Scientist: The target is the flagellar export protein FliJ from Alphaproteobacteria: MTLIPRKQAAQLQTLVGIKRQKAEQDMLSLQMEVRRIEAEIAAISENLKALDRTGEEYDGASLARRHGAVERMIAEIDRRKAELAARQAELAAAREALKRVMHSEDRISDL

The starting antibody Fv is: VH: QITLKESGPTLVKPTQTLTLTCTVSGFSLTSDHVHWIRQPPGKALEWLGVIFRLGYTAYNAAFMSRLTITKDNSKNQVVLTMNNMDPVDTATYYCARGTADSFTADYWGQGTLVTVSS VL: DIQMTQSPSSLSASVGDRVTITCKASQDVSFLVAWYQQKPGKAPKLLIYDASNRHTGVPDRFSGSGYGTDFTFTISSLQPEDIATYFCQQFYTPPLTFGQGTKLEIK

Computed backbone of the complex, before any changes:
């Protein structure tokens, strides 16, 4: 057990508290971004399903427009999934940083 | 025009600490990520780690105990620090941009060869 | 860690040939694979991202495909300037591992 003067211990608690607050704010922001991207994927997916359900009679021009729209929606879903993976990795890194900060707070509390 | 440039010492003695600086232009470090990647002579590319736009990091576990990546957003600089260098760490070191939308390393620095030799 | 295994390790082909390189991930990486070209003494250059999208300025002869664990990179008609080593990389989850590379030579 390391003995730390009361004043230095209070300063450490303040600094760690600031780091914790930043990590918590960043995690919340990243979680909201993840939810936004997930909602965008879900919305595009629903539009894609709606096109599949119309049952319209198809001529050559109509079929070509439908095919082009489907291709664009699939590409947009894929782009959003790439963004999601990157944001999820950033969120995981922020979560690990918060775990380390919380562990440091527990150690300082035991002083 | 997006550029990245690695700078630092090219010769390091075993056990010393390597410090490399990546200076970026044409994008903001608050918007995009920066990877560090190395390539030993004649060998495959090795991903070392990334610093995210918000300043958090992820490291390759093989290097985690001796690797630190930091940045200064206002100076457009990303810094790699690797402790306890060994001759097997001889490699060309690259920094590369990863966009916020993707981890893909779309623009690379020219690289800097770091030789670790007694 | 996700391992990326490229095949073949090296390959020799003639100008005009169709060249195919494969990359196998040790687990599902969705479409989150990129392909890079590296010429001797130079930094790698991104060719294909998200398995199948050409990066800006990349000629049409370069293409990619795949999903899950099996990915293919193709040069439809080999040109002399395509002599290089080619790498795949997964960016599904850190560590963002590379394949070991495929060295392409002209016969």
């Amino acid at each position: 057990m390391t003995l730390i003067p009361r004043k230095q211990a209070a300063q450490l608690q303040t600094l760690v508290g600031i780091k914790r607050q930043k990590a918590e704010q960043d995690m919340l922001s990243l979680q909201m971004e993840v939810r936004r991207i997930e909602a965008e994927i879900a919305a595009i997916s629903e539009n894609l399903k709606a096109l599949d359900r119309t049952g319209e009679e198809y001529d050559g021009a109509s079929l070509a427009r439908r095919h082009g729209a489907v291709e664009r929606m699939i590409a947009e879903i894929d782009r959003r999934k790439a963004e999601l993976a990157a944001r999820q990795a950033e969120l995981a890194a922020a979560r690990e940083a918060l775990k380390r900060v919380m562990h440091s707070e527990d150690r300082i509390s035991d002083l | 025009q997006i550029t990245l440039k690695e700078s630092g010492p090219t010769l390091v003695k075993p056990t010393q600490t390597l410090t490399l600086t990546c200076t970026v232009s044409g994008f903001s470090l608050t918007s995009d990520h920066v990877h560090w990647i190395r390539q030993p002579p004649g060998k495959a590319l090795e991903w070392l780690g990334v610093i995210f736009r918000l300043g958090y990091t992820a490291y390759n576990a093989a290097f985690m105990s001796r690797l630190t990546i930091t940045k200064d957003n206002s100076k457009n600089q990303v810094v790699l620090t690797m402790n306890n260098m060994d001759p097997v760490d001889t490699a060309t070191y690259y920094c590369a941009r990863g966009t916020a939308d993707s981890f893909t390393a779309d623009y690379w620095g020219q690289g800097t060869l770091v030789t670790v030799s007694s | 860690d996700i391992q990326m295994t490229q095949s073949p390790s090296s390959l020799s082909a003639s100008v005009g040939d169709r060249v195919t390189i494969t990359c196998k991930a040790s687990q599902d990486v969705s479409f989150l694979v990129a392909w890079y070209q590296q010429k001797p003494g130079k930094a790698p250059k991104l060719l294909i991202y998200d398995a199948s999208n050409r990066h800006t300025g990349v000629p049409d002869r370069f293409s990619g495909s795949g999903y899950g664990t099996d990915f293919t990179f193709t040069i439809s008609s080999l040109q002399p300037e395509d002599i290089a080593t080619y790498f795949c990389q997964q960016f599904y989850t850190p560590p963002l591992t590379f394949g070991q590379g495929t060295k392409l030579e002209i016969k």

Colleague: All structures and outcomes here are computed predictions, not experimental measurements.

Scientist: Numbering each chain sequentially, the first mutant combines heavy G98S and light F31Q. What happens?

Colleague: Heavy G98 has no stable target contact, while light F31 rests against target D78, K81 and A82. The pair brings a large predicted gain in affinity and is kept. Light Q31 hydrogen-bonds to the backbone of target D78, which may suit this polar spot better than a ring. Heavy S98 stays off the target, but heavy D101 gains a salt bridge to target R87, while heavy L54 loses a backbone hydrogen bond to target E90. Either swap could be responsible.

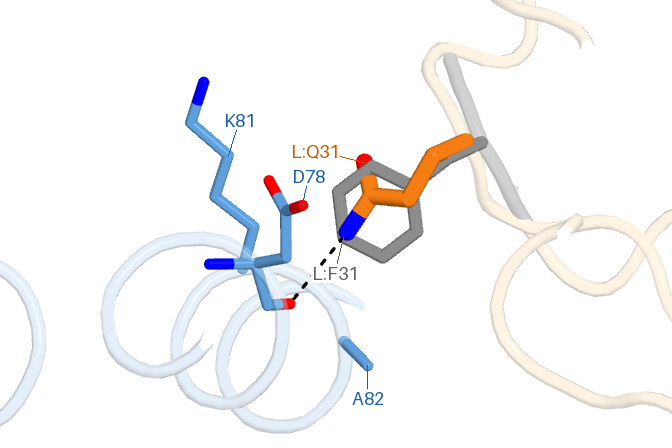
Light F31Q beside target D78, K81 and A82, with the old side chain gray, the new one orange and target residues blue. These views use one predicted model apiece and draw its polar contacts as dashes; the text goes by what most predictions agree on, which may be fewer bonds.

Scientist: What about adding light H55F and F91V?

Colleague: Light H55 makes no lasting contact, and light F91 only grazes target A82 and A85. This mutant is expected to enhance affinity and becomes the best design so far. Neither new residue holds onto the target, so contacts don't explain the gain.

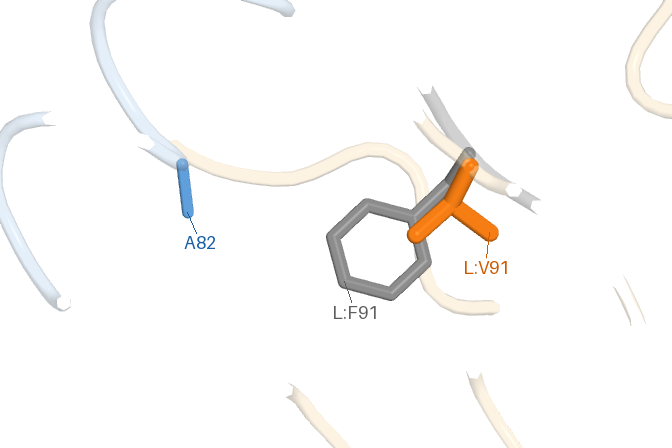
Light F91V near target A82.

Scientist: On that background, how do heavy F52Y and Y56S fare?

Colleague: Heavy F52 lies against target A89, E90 and A93. Heavy Y56 covers target D26, A93, A94 and A97, and hydrogen-bonds to D26. The result is a predicted loss. Tyrosine at 52 gives up A89, and serine at 56 reaches only A93, probably leaving the alanine patch poorly covered.

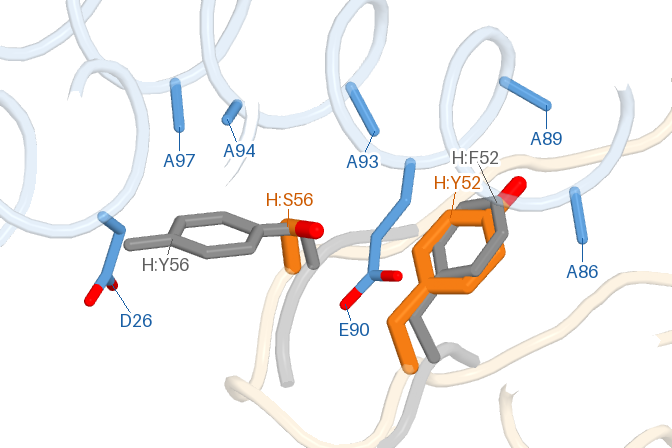
Heavy F52Y and Y56S with target D26, A89, E90, A93, A94 and A97.

Scientist: And heavy F52H with L54A?

Colleague: Heavy F52 sits on that patch, while heavy L54 touches target D26 and L30 and has a backbone hydrogen bond to K22. The swaps are expected to reduce affinity sharply. No reliable pose emerges, so I can only infer that giving up two hydrophobic side chains is costly.

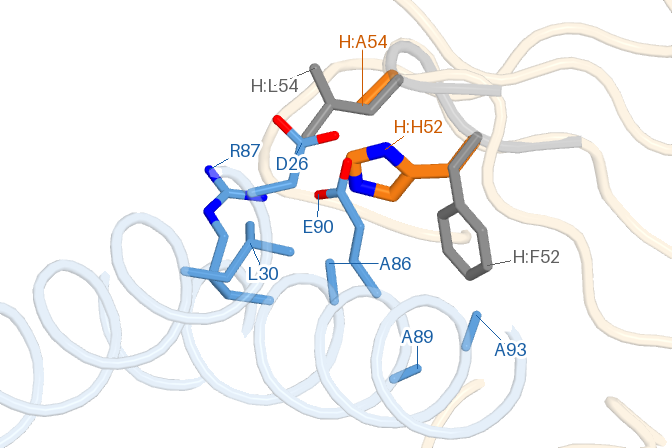
Heavy F52H and L54A overlaid on the earlier pose, near target D26, L30, A89, E90 and A93.

Scientist: Suppose we pair heavy Y56R with light P94V.

Colleague: Heavy Y56 spans target D26 and the alanines, and light P94 meets target A89. Here the predicted loss is large. Arginine forms a salt bridge with D26 but loses target A94, and valine makes no steady contact. Hydrogen bonds from heavy L54 to target K22 and light Y67 to target K81 also disappear. The new charge pair apparently cannot make up for the poorer fit.

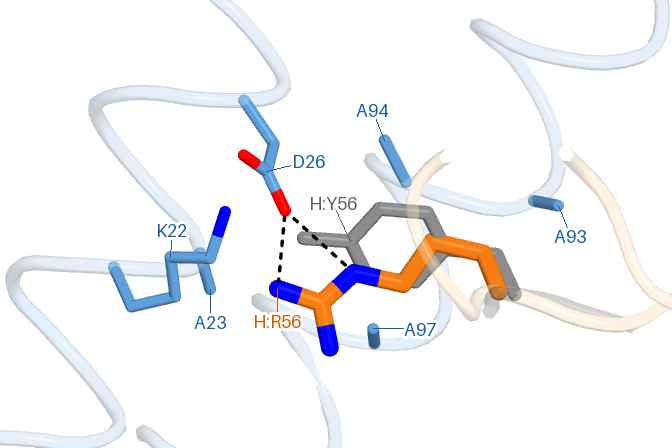
Heavy Y56R with target D26, A93, A94 and A97.

Scientist: What do heavy S102N and light L32A do?

Colleague: Heavy S102 brushes target A86, and light L32 leans on target A82. Predicted affinity is essentially unchanged, so neither is kept. Asparagine skims A82 and A86, while alanine loses contact, suggesting that the leucine's packing contributes little.

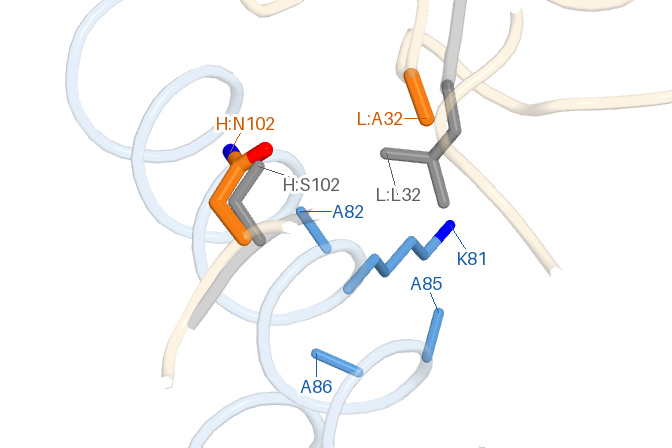
Light L32A and heavy S102N near target K81, A82, A85 and A86.

Scientist: How about larger residues, light Q31R and L32W?

Colleague: Light Q31 bonds to the backbone of target D78, and light L32 touches target A82. Replacing them is expected to reduce affinity. Arginine makes a salt bridge with D78, and tryptophan spreads over target D78, K81 and A82. However, heavy D101 and light Y67 lose hydrogen bonds to target E83 and K81, respectively, and light P94 leaves target A89. The bulk may nudge the interface out of place.

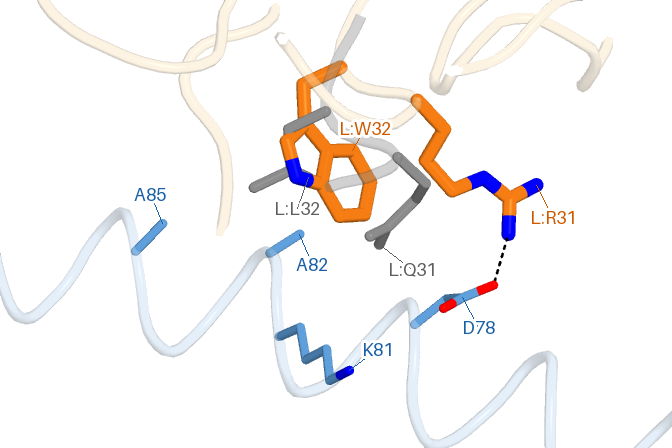
Light Q31R and L32W with target D78, K81, A82 and A85.

Scientist: What if two hydroxyls go, through heavy Y56F and light Y92F?

Colleague: Heavy Y56 hydrogen-bonds to target D26, whereas light Y92 hardly reaches target A85. The prediction is about level, and the best design so far stands. Heavy F56 loses that bond but retains all the packing, and light F92 remains marginal. Heavy L54 also loses its bond to target K22. At heavy 56, the ring seems more important than the hydroxyl.

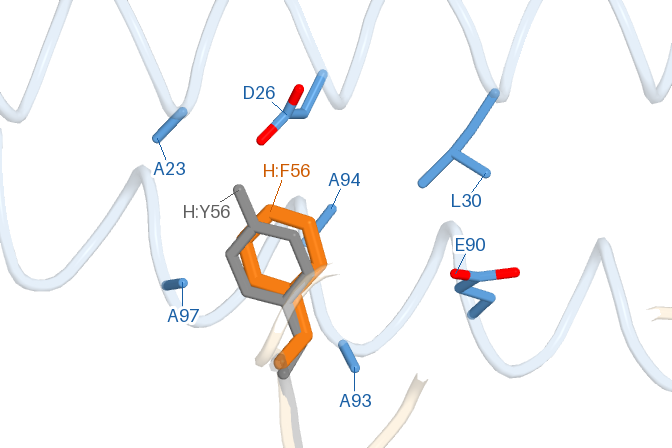
Heavy Y56F beside target D26, A93, A94 and A97.

Scientist: And removing two charges, with heavy R53N and D101N?

Colleague: Heavy R53 forms salt bridges with target E33 and E90. Heavy D101 pairs with target R87 and shares a backbone hydrogen bond with target E83. A large loss is predicted. Heavy N53 barely reaches E90, while heavy N101 still hydrogen-bonds to both partners. Losing the arginine's two bridges is the likelier cause, though it isn't isolated.

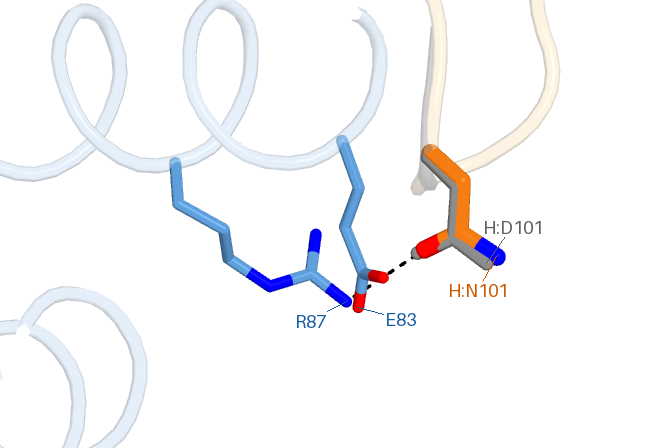
Heavy D101N with target E83 and R87.

Scientist: How does heavy Y56F do alongside light Q31N?

Colleague: The original residues hydrogen-bond to target D26 and D78, respectively. This combination is expected to reduce affinity. Both replacements still touch those partners, and phenylalanine adds target L30, but both bonds vanish, as does heavy L54's bond to target K22. Several small losses may be adding up.

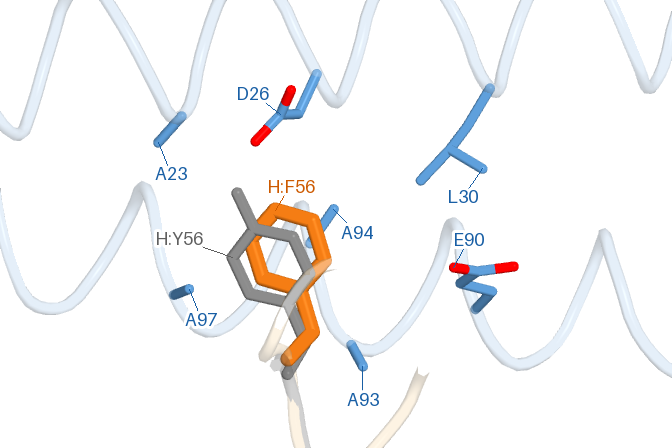
Heavy Y56F among target D26, L30, A93, A94 and A97.

Scientist: What comes of heavy T57L and S102I?

Colleague: Heavy T57 just skims target A93, as heavy S102 does target A86. No real change in affinity is expected, and the swaps are dropped. Leucine remains at the fringe of A93 and isoleucine has no stable contact, so the added hydrophobic surface probably goes unused.

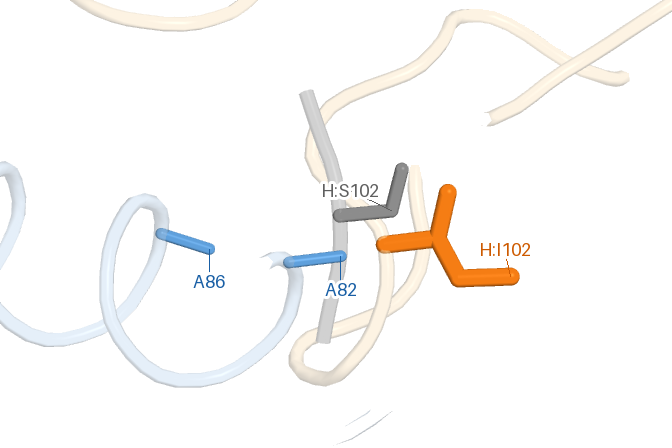
Heavy S102I near target A82 and A86.

Scientist: What about heavy D101N together with light Q31N?

Colleague: Heavy D101 contacts target E83 and R87, and light Q31 holds target D78. Predicted affinity stays about the same, so neither is adopted. Heavy N101 keeps the backbone bond to E83 and trades the R87 salt bridge for a hydrogen bond, while light N31 scarcely touches D78. Removing a negative charge beside E83 might offset the shorter amide's poorer reach.

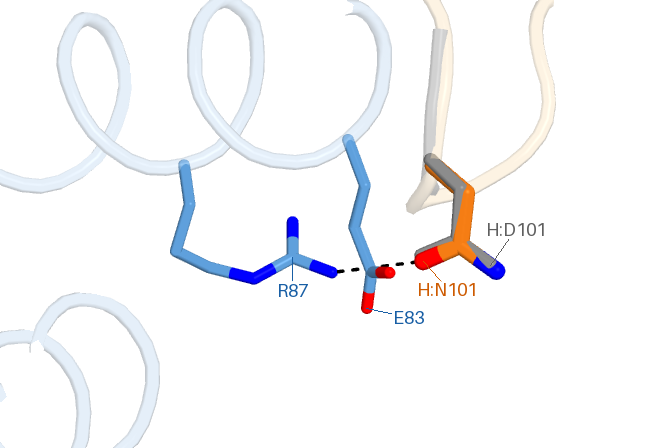
Heavy D101N beside target E83 and R87.

Scientist: And heavy L54K with D101Y?

Colleague: Heavy L54 lies on target D26 and L30, and heavy D101 sits by target E83 and R87. This mutant is expected to reduce affinity greatly. Its pose is too uncertain to assign contacts. Lysine may suit L30 poorly, or tyrosine may crowd the helix.

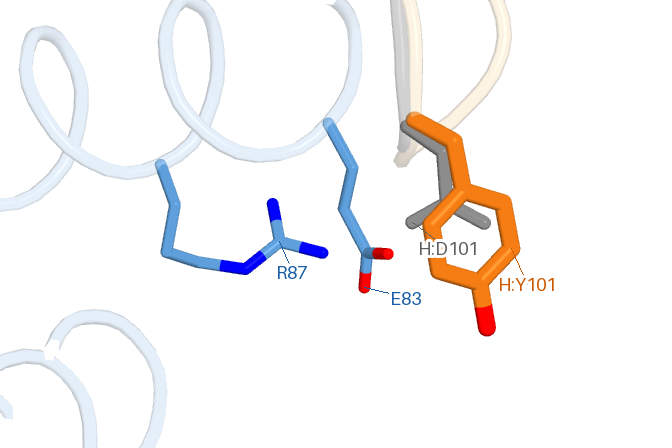
Heavy D101Y overlaid on the earlier pose, with target E83 and R87.

Scientist: How do heavy A100T and D101N fare?

Colleague: Heavy A100 has a backbone hydrogen bond to target R87, and heavy D101 bridges to R87 while lying near the like-charged target E83. The outcome is a predicted gain, making this the best design so far. Heavy T100 and N101 retain the backbone bonds to R87 and E83, though the salt bridge goes. Relief of repulsion may help, but other mutants carrying heavy D101N show no gain, so threonine or the combination may matter.

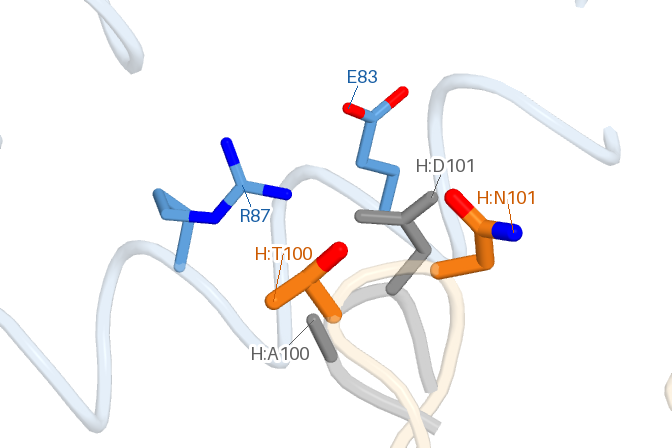
Heavy A100T and D101N with target E83 and R87.

Scientist: From there, what do heavy F52N and light Q31N give?

Colleague: Heavy F52 covers target A89, E90 and A93, and light Q31 bonds to target D78. The predicted loss is steep, with no dependable pose. A small polar residue probably cannot replace the ring on those alanines, although the light swap may contribute.

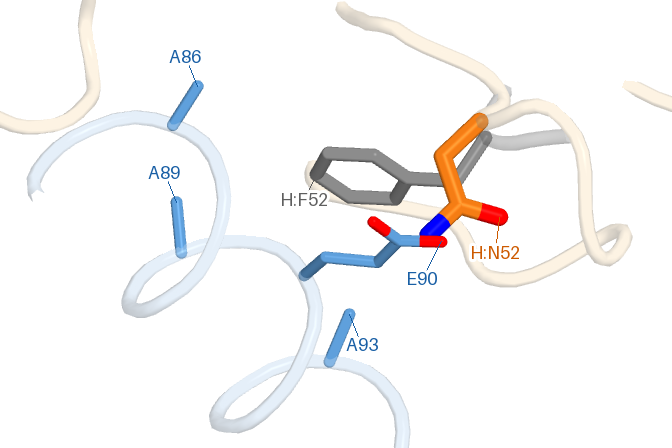
Heavy F52N overlaid on the earlier pose, near target A86, A89, E90 and A93.

Scientist: Which design is best overall?

Colleague: It carries heavy G98S, A100T and D101N with light F31Q, H55F and F91V, for a large predicted gain over the start: VH: QITLKESGPTLVKPTQTLTLTCTVSGFSLTSDHVHWIRQPPGKALEWLGVIFRLGYTAYNAAFMSRLTITKDNSKNQVVLTMNNMDPVDTATYYCARSTTNSFTADYWGQGTLVTVSS VL: DIQMTQSPSSLSASVGDRVTITCKASQDVSQLVAWYQQKPGKAPKLLIYDASNRFTGVPDRFSGSGYGTDFTFTISSLQPEDIATYFCQQVYTPPLTFGQGTKLEIK

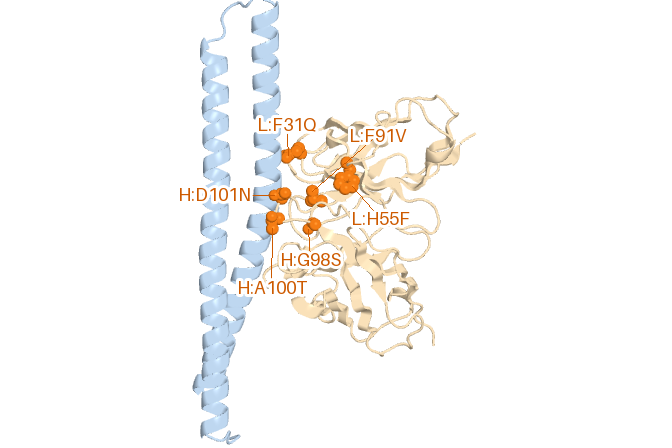
The final complex, with the target pale blue, the binder pale orange and side chains that differ from the start as orange spheres.

Scientist: So what does this target want from a binder?

Colleague: The predictions favor aromatic rings on its alanine-rich helical face: phenylalanine at heavy 52 and tyrosine, or possibly phenylalanine, at heavy 56. They also favor arginine at heavy 53 between target E33 and E90, and leucine at heavy 54 against target L30. Light P94 and the untested heavy F103 add packing around target A89.

Further along, the preferred design uses neutral polar residues. Heavy T100 and N101 make backbone hydrogen bonds to target R87 and E83, and light Q31 reaches the backbone of target D78.

Because the swaps come in pairs, each preference is an inference. Still, the predictions argue against shrinking the heavy 52 to 54 side chains, removing the ring at heavy 56, or enlarging light 31 and 32 together. A new salt bridge is not expected to pay when surrounding contacts are lost.